# Designing a minibinder against a Flavobacteriaceae ASCH domain protein

The site on this ASCH domain-containing protein from Flavobacteriaceae posed a mixed chemical problem. Its strands offered backbone groups in need of hydrogen-bond partners, while aromatic and aliphatic side chains lay among charged ones. A 76-residue minibinder had to cover the greasy surfaces without leaving polar groups buried and unpaired. All structures and outcomes here were computed, and none was measured in an assay.

Target sequence: MYSLYKQYNVDLPKVGNKQIITNFNGKAKAIIVTKSVETIPFNEISKNYAELDMGTDIEPLKKWKKAHWNFFENFMKESGRKPTEYILIVCERFKTIWTIKY

Starting binder: QAAEIAKKVKNMKPRLFPKPDKKKGKLSAYLSYPVPDVTSEEEAQEVLELLSDGDDDDFDLAAFLGDDVVPAHLLQ

Predicted complex (target, then binder):
Amino acid sequence: MYSLYKQYNVDLPKVGNKQIITNFNGKAKAIIVTKSVETIPFNEISKNYAELDMGTDIEPLKKWKKAHWNFFENFMKESGRKPTEYILIVCERFKTIWTIKY
Amino acid sequence: QAAEIAKKVKNMKPRLFPKPDKKKGKLSAYLSYPVPDVTSEEEAQEVLELLSDGDDDDFDLAAFLGDDVVPAHLLQ
Repeated sequence: MYSLYKQYNVDLPKVGNKQIITNFNGKAKAIIVTKSVETIPFNEISKNYAELDMGTDIEPLKKWKKAHWNFFENFMKESGRKPTEYILIVCERFKTIWTIKY
Repeated sequence: QAAEIAKKVKNMKPRLFPKPDKKKGKLSAYLSYPVPDVTSEEEAQEVLELLSDGDDDDFDLAAFLGDDVVPAHLLQ
């Protein structure tokens, strides 16, 4: 298990950097290129980002916050921690440049 | 060279990369690993294949298409 506590500002990607995306079991699926990086508190996530991430314009911020709160709560439970509204979110825009072929 | 990249990736610490998954109705957890520049599709496919074991199909390609996708990372 890796620690989420120390990921803020450590090894953040820069525009133009490439990353390999895997499923949770570590099986590689795609390579992406970073287009922008912003670090934003959970409670300051914008409606526009929520619309893009959730793929809906129907209460996107409410849906985004509920889904991500539940997600982070489950991950943080293993370390005996709980999310707060002030946790920092690394918001990344990217383009997928290559995907695995079969 | 692709084998060296794959070996480095297996020793790296990933970032958590959650994305919505319409099939599951919740967020799917993906992982993100920094990688040295890969400049050709042939090299990219070799790296991807070395780090994949075939038909693992729990990947939602639609979540990664387009230019304006926002991943989230948790800090405490």

Each trial altered the baseline, meaning the best design up to that point. Target residues are marked as such, and all others belong to the binder.

## 1. H73K/L74V

Set against the baseline, H73K/L74V was predicted to bind about the same. In strand 3, H73 had rested on target V90, and L74 on target F72, M76 and I87. Both replacements only grazed the target, and the contacts do not explain why that cost so little. The starting design stayed.

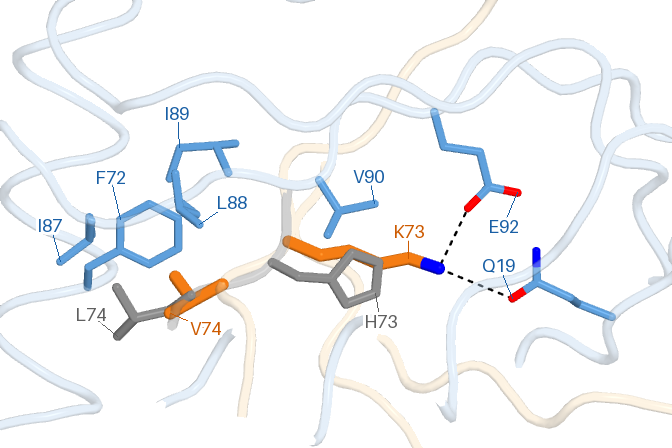
H73K/L74V near target F72, I87, I89 and V90, with old side chains gray, new ones orange and target residues blue. In every panel, a dashed line is a polar contact in that particular model; the discussion ignores those that don't recur across predictions.

## 2. P20L/A29M

P20L/A29M amounted to a neutral change in predicted binding. L20 in strand 1 met target D53 and M54, as proline had. M29 in strand 2 kept target F24 and F71 and reached target F75, but L16 lost target F71. The aromatic patch may simply have traded partners, and neither substitution was kept.

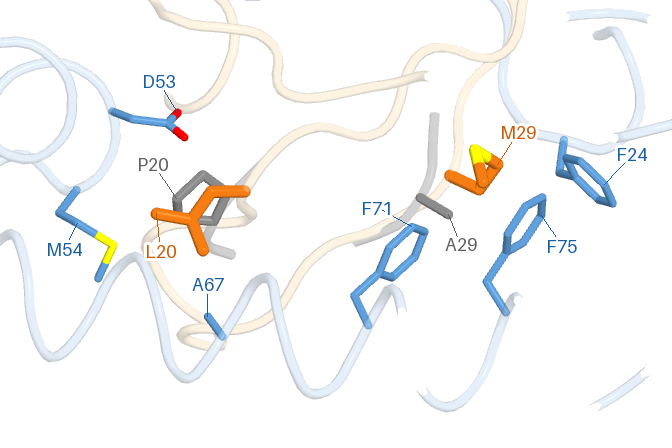
P20L/A29M beside target F24, D53, M54, F71 and F75.

## 3. T39E/P71N

With T39E/P71N, recognition of the target was predicted to improve. P71 in strand 3 had leaned on target E92 and F94, whereas N71 hydrogen-bonded through its backbone to target Y49 and the backbone of target E92. Proline lacks an amide hydrogen, so replacing it plausibly allowed fuller strand pairing. Loop position 39 only brushed target W98 either way, making N71 the likelier contributor, though it was not tested alone. Both substitutions entered the baseline.

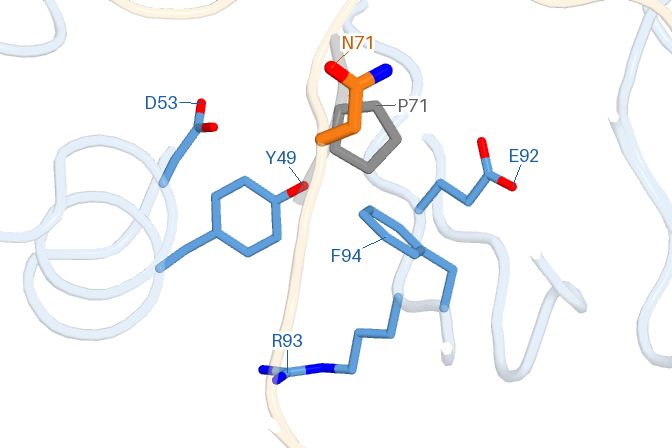
P71N beside target Y49, E92 and F94.

## 4. E41V/L75V

E41V/L75V yielded a binder predicted to grip far less firmly than the baseline. E41 in helix 2 had lain against target W98, which V41 hardly reached. V38 and A44 also left that ring, and Q45 lost its bond to target K101. Near the C terminus, V75 kept most of leucine's contacts, losing only target L12. That suggested a disturbed helix 2 as the larger problem, and the pair was dropped.

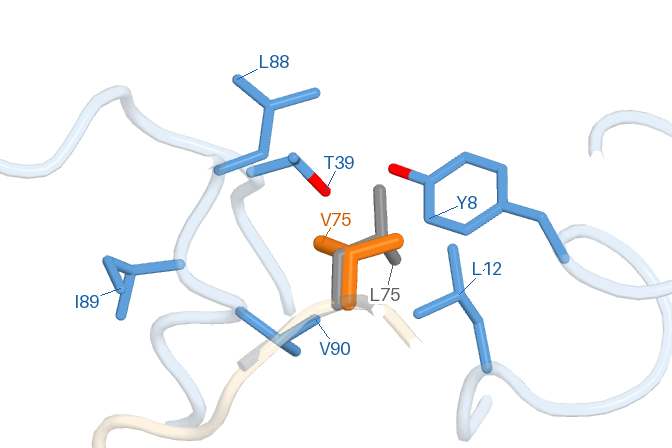
L75V among target Y8, L12, L88 and V90.

## 5. Q45S/L74V

Between the baseline and Q45S/L74V, the better predicted binder was the baseline. Q45 in helix 2 had hydrogen-bonded to the backbone of target K101, but the shorter serine settled against target W98. V74 retained target F72 and F75 while losing target M76 and I87. L74V had been tolerated in trial 1, which cast suspicion on serine, although the background differed.

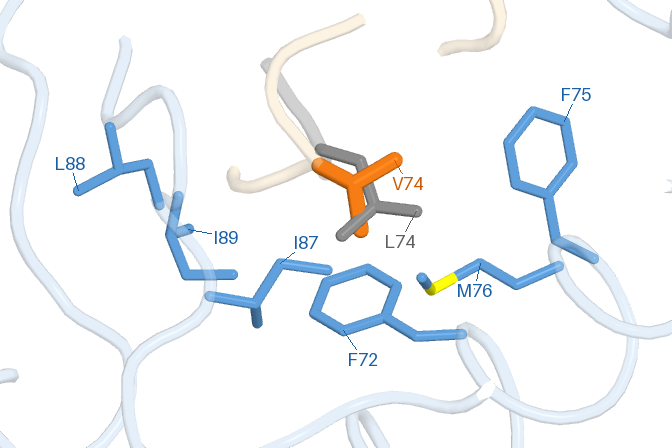
L74V near target F72, F75, M76 and I87.

## 6. P18Y/F64Y

P18Y/F64Y made modelled binding far worse. Loop residue F64 had covered target I21 and F94 and bonded through its backbone to target T96. Y64 held no stable contact, and the binder shifted on the target. Position 18 in strand 1 still met target F71. A hydroxyl may have suited the greasy site at 64 poorly, but bulk at 18 could also have moved the binder. Neither was kept.

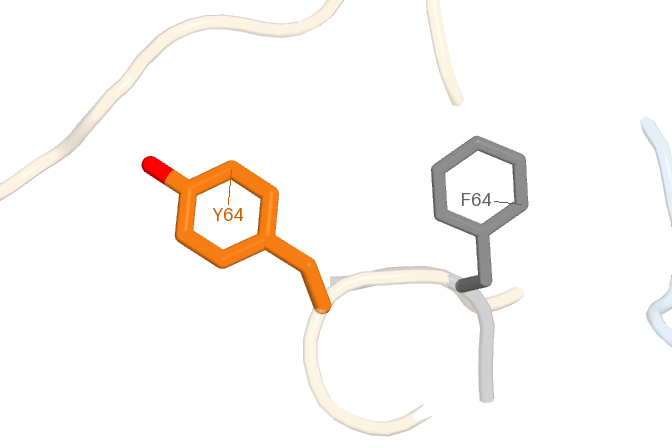
F64Y, with the old binder overlaid on the new pose and no target residue near enough to draw.

## 7. Q45K/L75E

Against the baseline, Q45K/L75E was predicted to bind much more weakly. K45 exchanged the bond to target K101 for contact with target W98. L75 had nestled among target Y8, L12, L88 and V90 and paired with the backbone of target L88, while E75 made no lasting contact. Burying a carboxylate there was probably too costly, and the baseline stood.

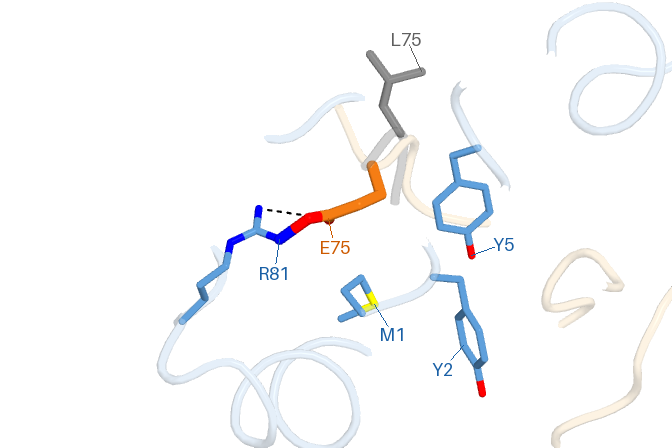
L75E with target M1, Y2, Y5 and R81, the old binder overlaid on the new pose.

## 8. L27K/S40D

L27K/S40D was a setback for predicted binding. L27 in strand 2 had sat against target A67, H68 and F71. Lysine lost the alanine but gained a salt bridge to target D53 and a hydrogen bond to target H68. Loop position 40 remained at the fringe of target W98. The new polar bonds may not have repaid the cost of stripping water from lysine, and the pair was discarded.

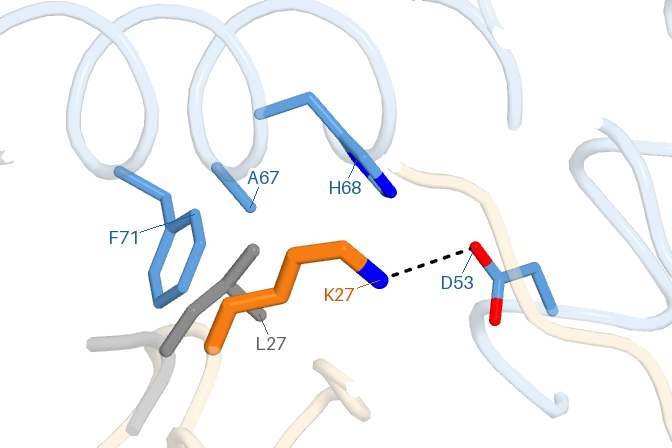
L27K beside target D53, A67, H68 and F71.

## 9. P18I/V69A

With P18I/V69A, recognition was expected to deteriorate. I18 kept target F71 and added target F72, while A69 in strand 3 preserved valine's backbone pairing and packing with target F94. The contacts offered no clear explanation, and the baseline was retained.

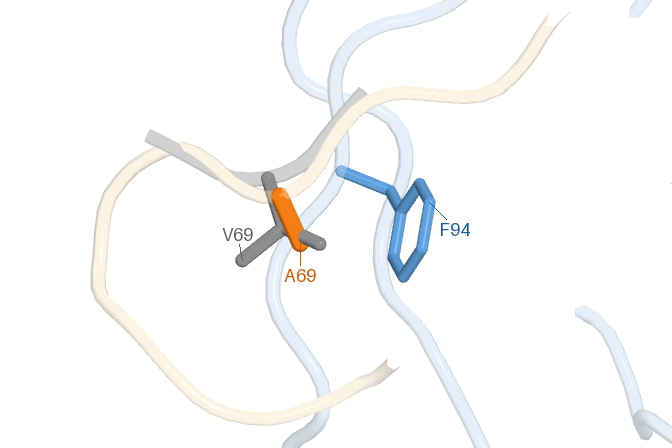
V69A against target F94.

## 10. L27Y/L51E

L27Y/L51E gave a binder with a far weaker computed grip than the baseline. Y27 lost target H68 and F71 and only skimmed target A67, suggesting that the ring fitted poorly where leucine had sat. In helix 2, E51 touched target I20 and gave up the backbone bond between L51 and target A28. Binder D53 also lost its salt bridge to target K27. Either substitution could have been responsible, and both were dropped.

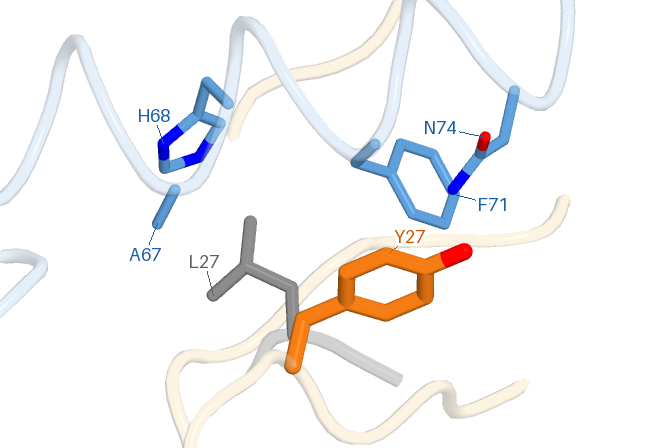
L27Y near target A67, H68 and F71.

## 11. Q45K/L75M

Of Q45K/L75M and the baseline, the prediction favored the baseline. K45 again lost target K101, but M75 kept the backbone pairing and all of leucine's partners except target L12. The decline was smaller than in trial 7, which differed only at position 75. Methionine thus did better than glutamate there, probably because it could stay on the hydrophobic patch.

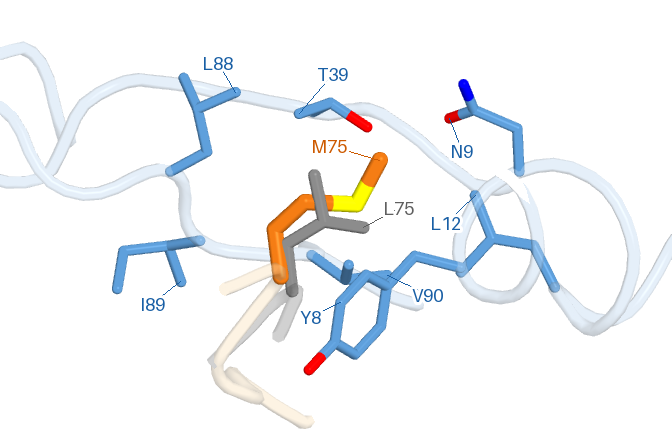
L75M among target Y8, L12, L88 and V90.

## 12. V47I/A72F

V47I/A72F left predicted binding essentially unchanged. Position 47 in helix 2 still only grazed target I20. In strand 3, A72 had touched target W64, and F72 additionally reached target I45, Y49, D53, H68, I89 and C91. However, N71 lost its bond to target Y49, and L74 left target F75. Those losses may have offset the broader packing, and the pair was not adopted.

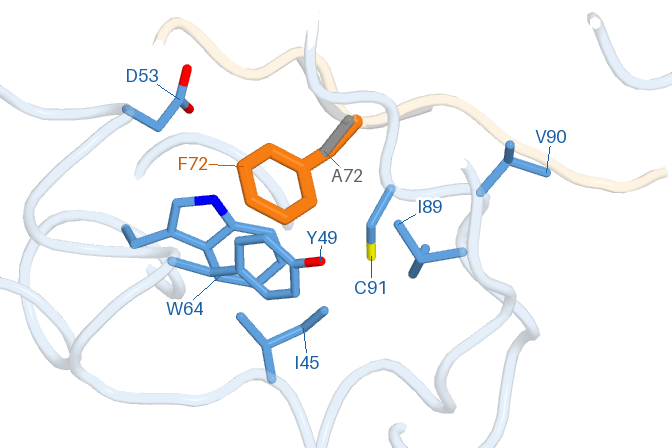
A72F among target I45, Y49, D53, W64, I89 and C91.

## 13. K19F/Q45F

Compared with the baseline, K19F/Q45F was computed to bind far more weakly. In strand 1, F19 replaced lysine's salt bridge to target D53 with packing on target F94. F45 lost target K101 and found no steady partner, while R15 parted from target P13, Q19 and E92. The rings apparently could not make up for the lost polar interactions, and neither was kept.

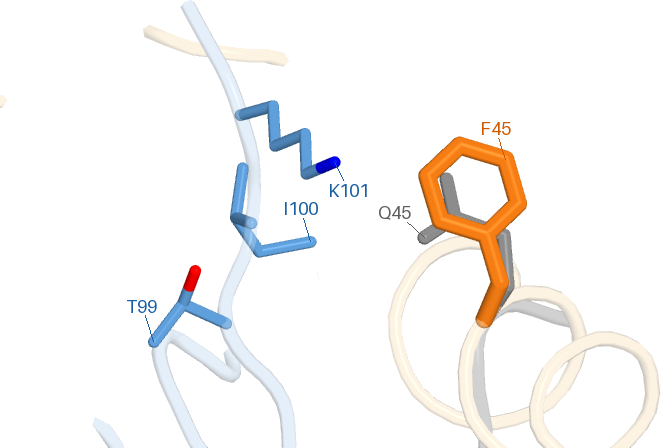
Q45F near target T99, I100 and K101.

## 14. P18A/H73Q

P18A/H73Q was an improvement in predicted binding. A18 still touched target F71, and Q73 kept the backbone pairing with target V90 while adding packing against it. Nearby, N71 gained another hydrogen bond to target E92. N71 and K19 picked up target F94 as F17 left it, and K19 lost its salt bridge to target D53.

Strand 3 may have seated better, or a small residue may have suited position 18, where tyrosine and isoleucine had appeared in losing pairs. The credit could not be divided, and both substitutions joined the baseline.

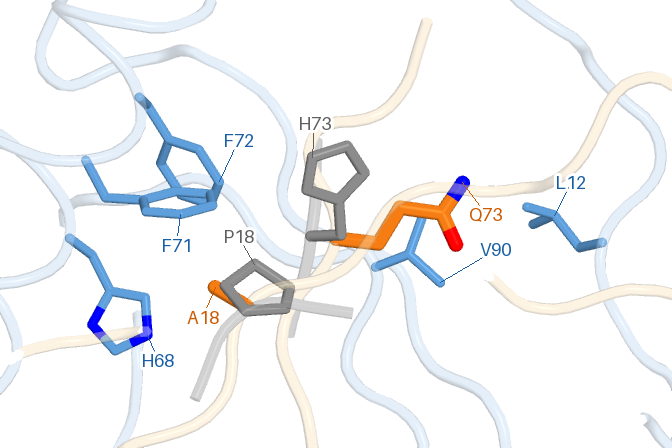
P18A/H73Q with target H68, F71, F72 and V90.

## 15. S32T/V69Q

With S32T/V69Q in place, modelled recognition deteriorated. T32 in strand 2 kept serine's hydrogen bond to target Q19, and Q69 kept valine's contacts with target F94. Elsewhere, R15 lost its salt bridge to target E92, and L16 left target F71. The local contacts did not explain the decline, so the cause may have been indirect. The baseline stayed.

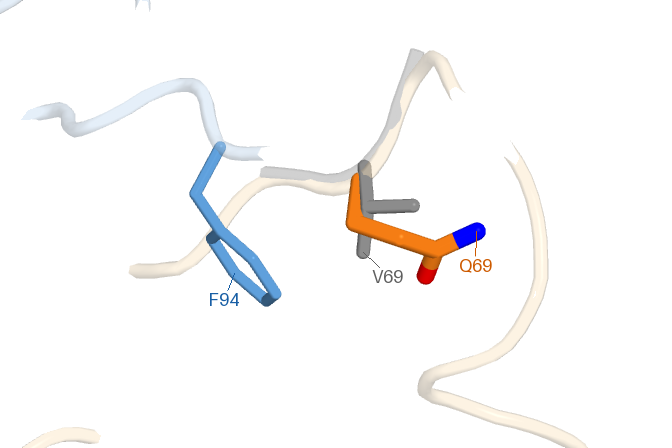
V69Q against target F94.

## 16. Y33R/Q45E

Y33R/Q45E produced a binder expected to hold the target far less firmly. R33 in strand 2 preserved backbone pairing with target I20, but hydrogen-bonded to target T22 where tyrosine had packed. E45 lost steady contact, and V38 and E41 came off target W98. Glutamate cannot donate a side-chain hydrogen bond as glutamine does, a plausible reason for losing the backbone of target K101. The pair was rejected.

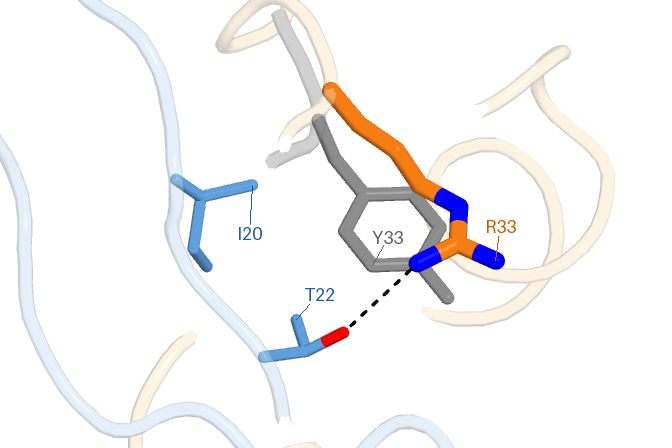
Y33R beside target I20 and T22.

## 17. R15E/F59W

Between R15E/F59W and the baseline, the stronger computed binder was the baseline. R15 in strand 1 had touched target P13, hydrogen-bonded to target Q19 and paired with target E92. E15 lost all of these, possibly repelled by that glutamate. In the loop, W59 kept target K29 but swapped phenylalanine's contacts with target I21, T22 and N23 for target A30 and T99.

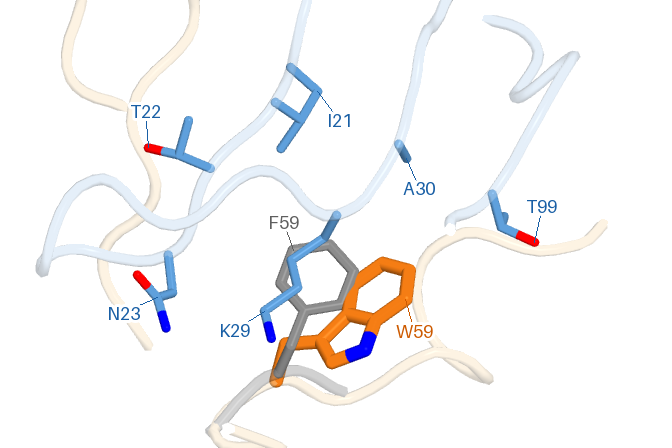
F59W among target I21, T22, N23, K29, A30 and T99.

## 18. V35L/L74W

V35L/L74W made predicted binding worse. Loop residue L35 kept valine's contacts and added packing on target K18 and I31. W74 retained target F72 and M76 but lost target I87. V38 also left target W98, and E41 lost its salt bridge to target K101. The added bulk may have displaced neighboring contacts, and neither substitution was kept.

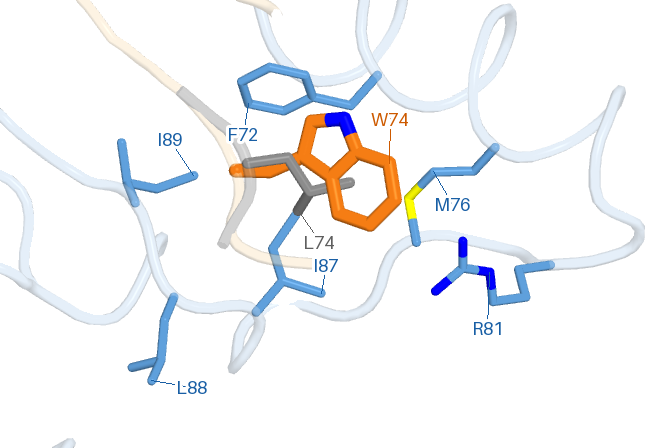
L74W near target F72, M76 and I87.

## What this target wants from a binder

The best design came from trial 14 and carried P18A/T39E/P71N/H73Q. It was predicted to bind far better than the start, with a confidently modelled interface.

Final binder: QAAEIAKKVKNMKPRLFAKPDKKKGKLSAYLSYPVPDVESEEEAQEVLELLSDGDDDDFDLAAFLGDDVVNAQLLQ

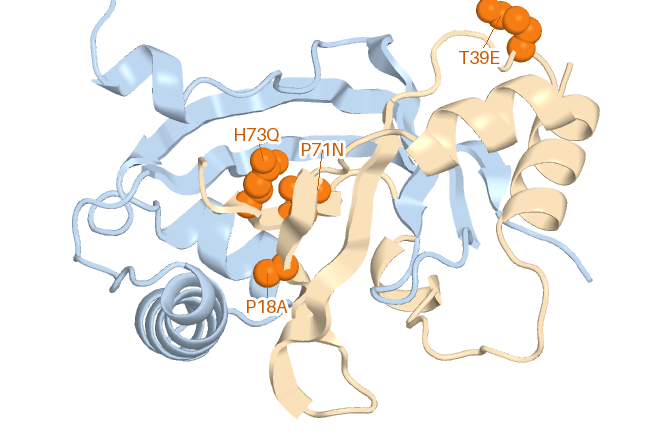
The whole final complex, with the target pale blue, the binder pale orange and side chains that differ from the start as orange spheres.

The predictions favored backbone pairing along the target's strands. Binder residues 31, 33 and 35 paired with target T22, I20 and K18, while 69, 71, 73 and 75 paired with target F94, E92, V90 and L88. Both improvements replaced a strand proline, giving N71 and A18, though each had a partner substitution and other proline replacements brought no gain.

Around that framework, they favored hydrophobic side chains of fitting size: L27 on target A67, H68 and F71, F64 on target I21 and F94, V69 on target F94, and L75 on target L88 and V90. The preferred polar residues were R15 facing target Q19 and E92, E41 beside target W98 and K101, and Q45 reaching the backbone of target K101. Every variant that replaced Q45 lost that bond and fared worse.

Since substitutions came in pairs, most single-position lessons remained inferences. The predictions argued against charges at 27 and 75, an acid at 15, tyrosine at 27 or 64, and changes that pulled helix 2 off target W98. Extra bulk, even when it reached more of the target as at 29 and 72, brought no predicted advantage.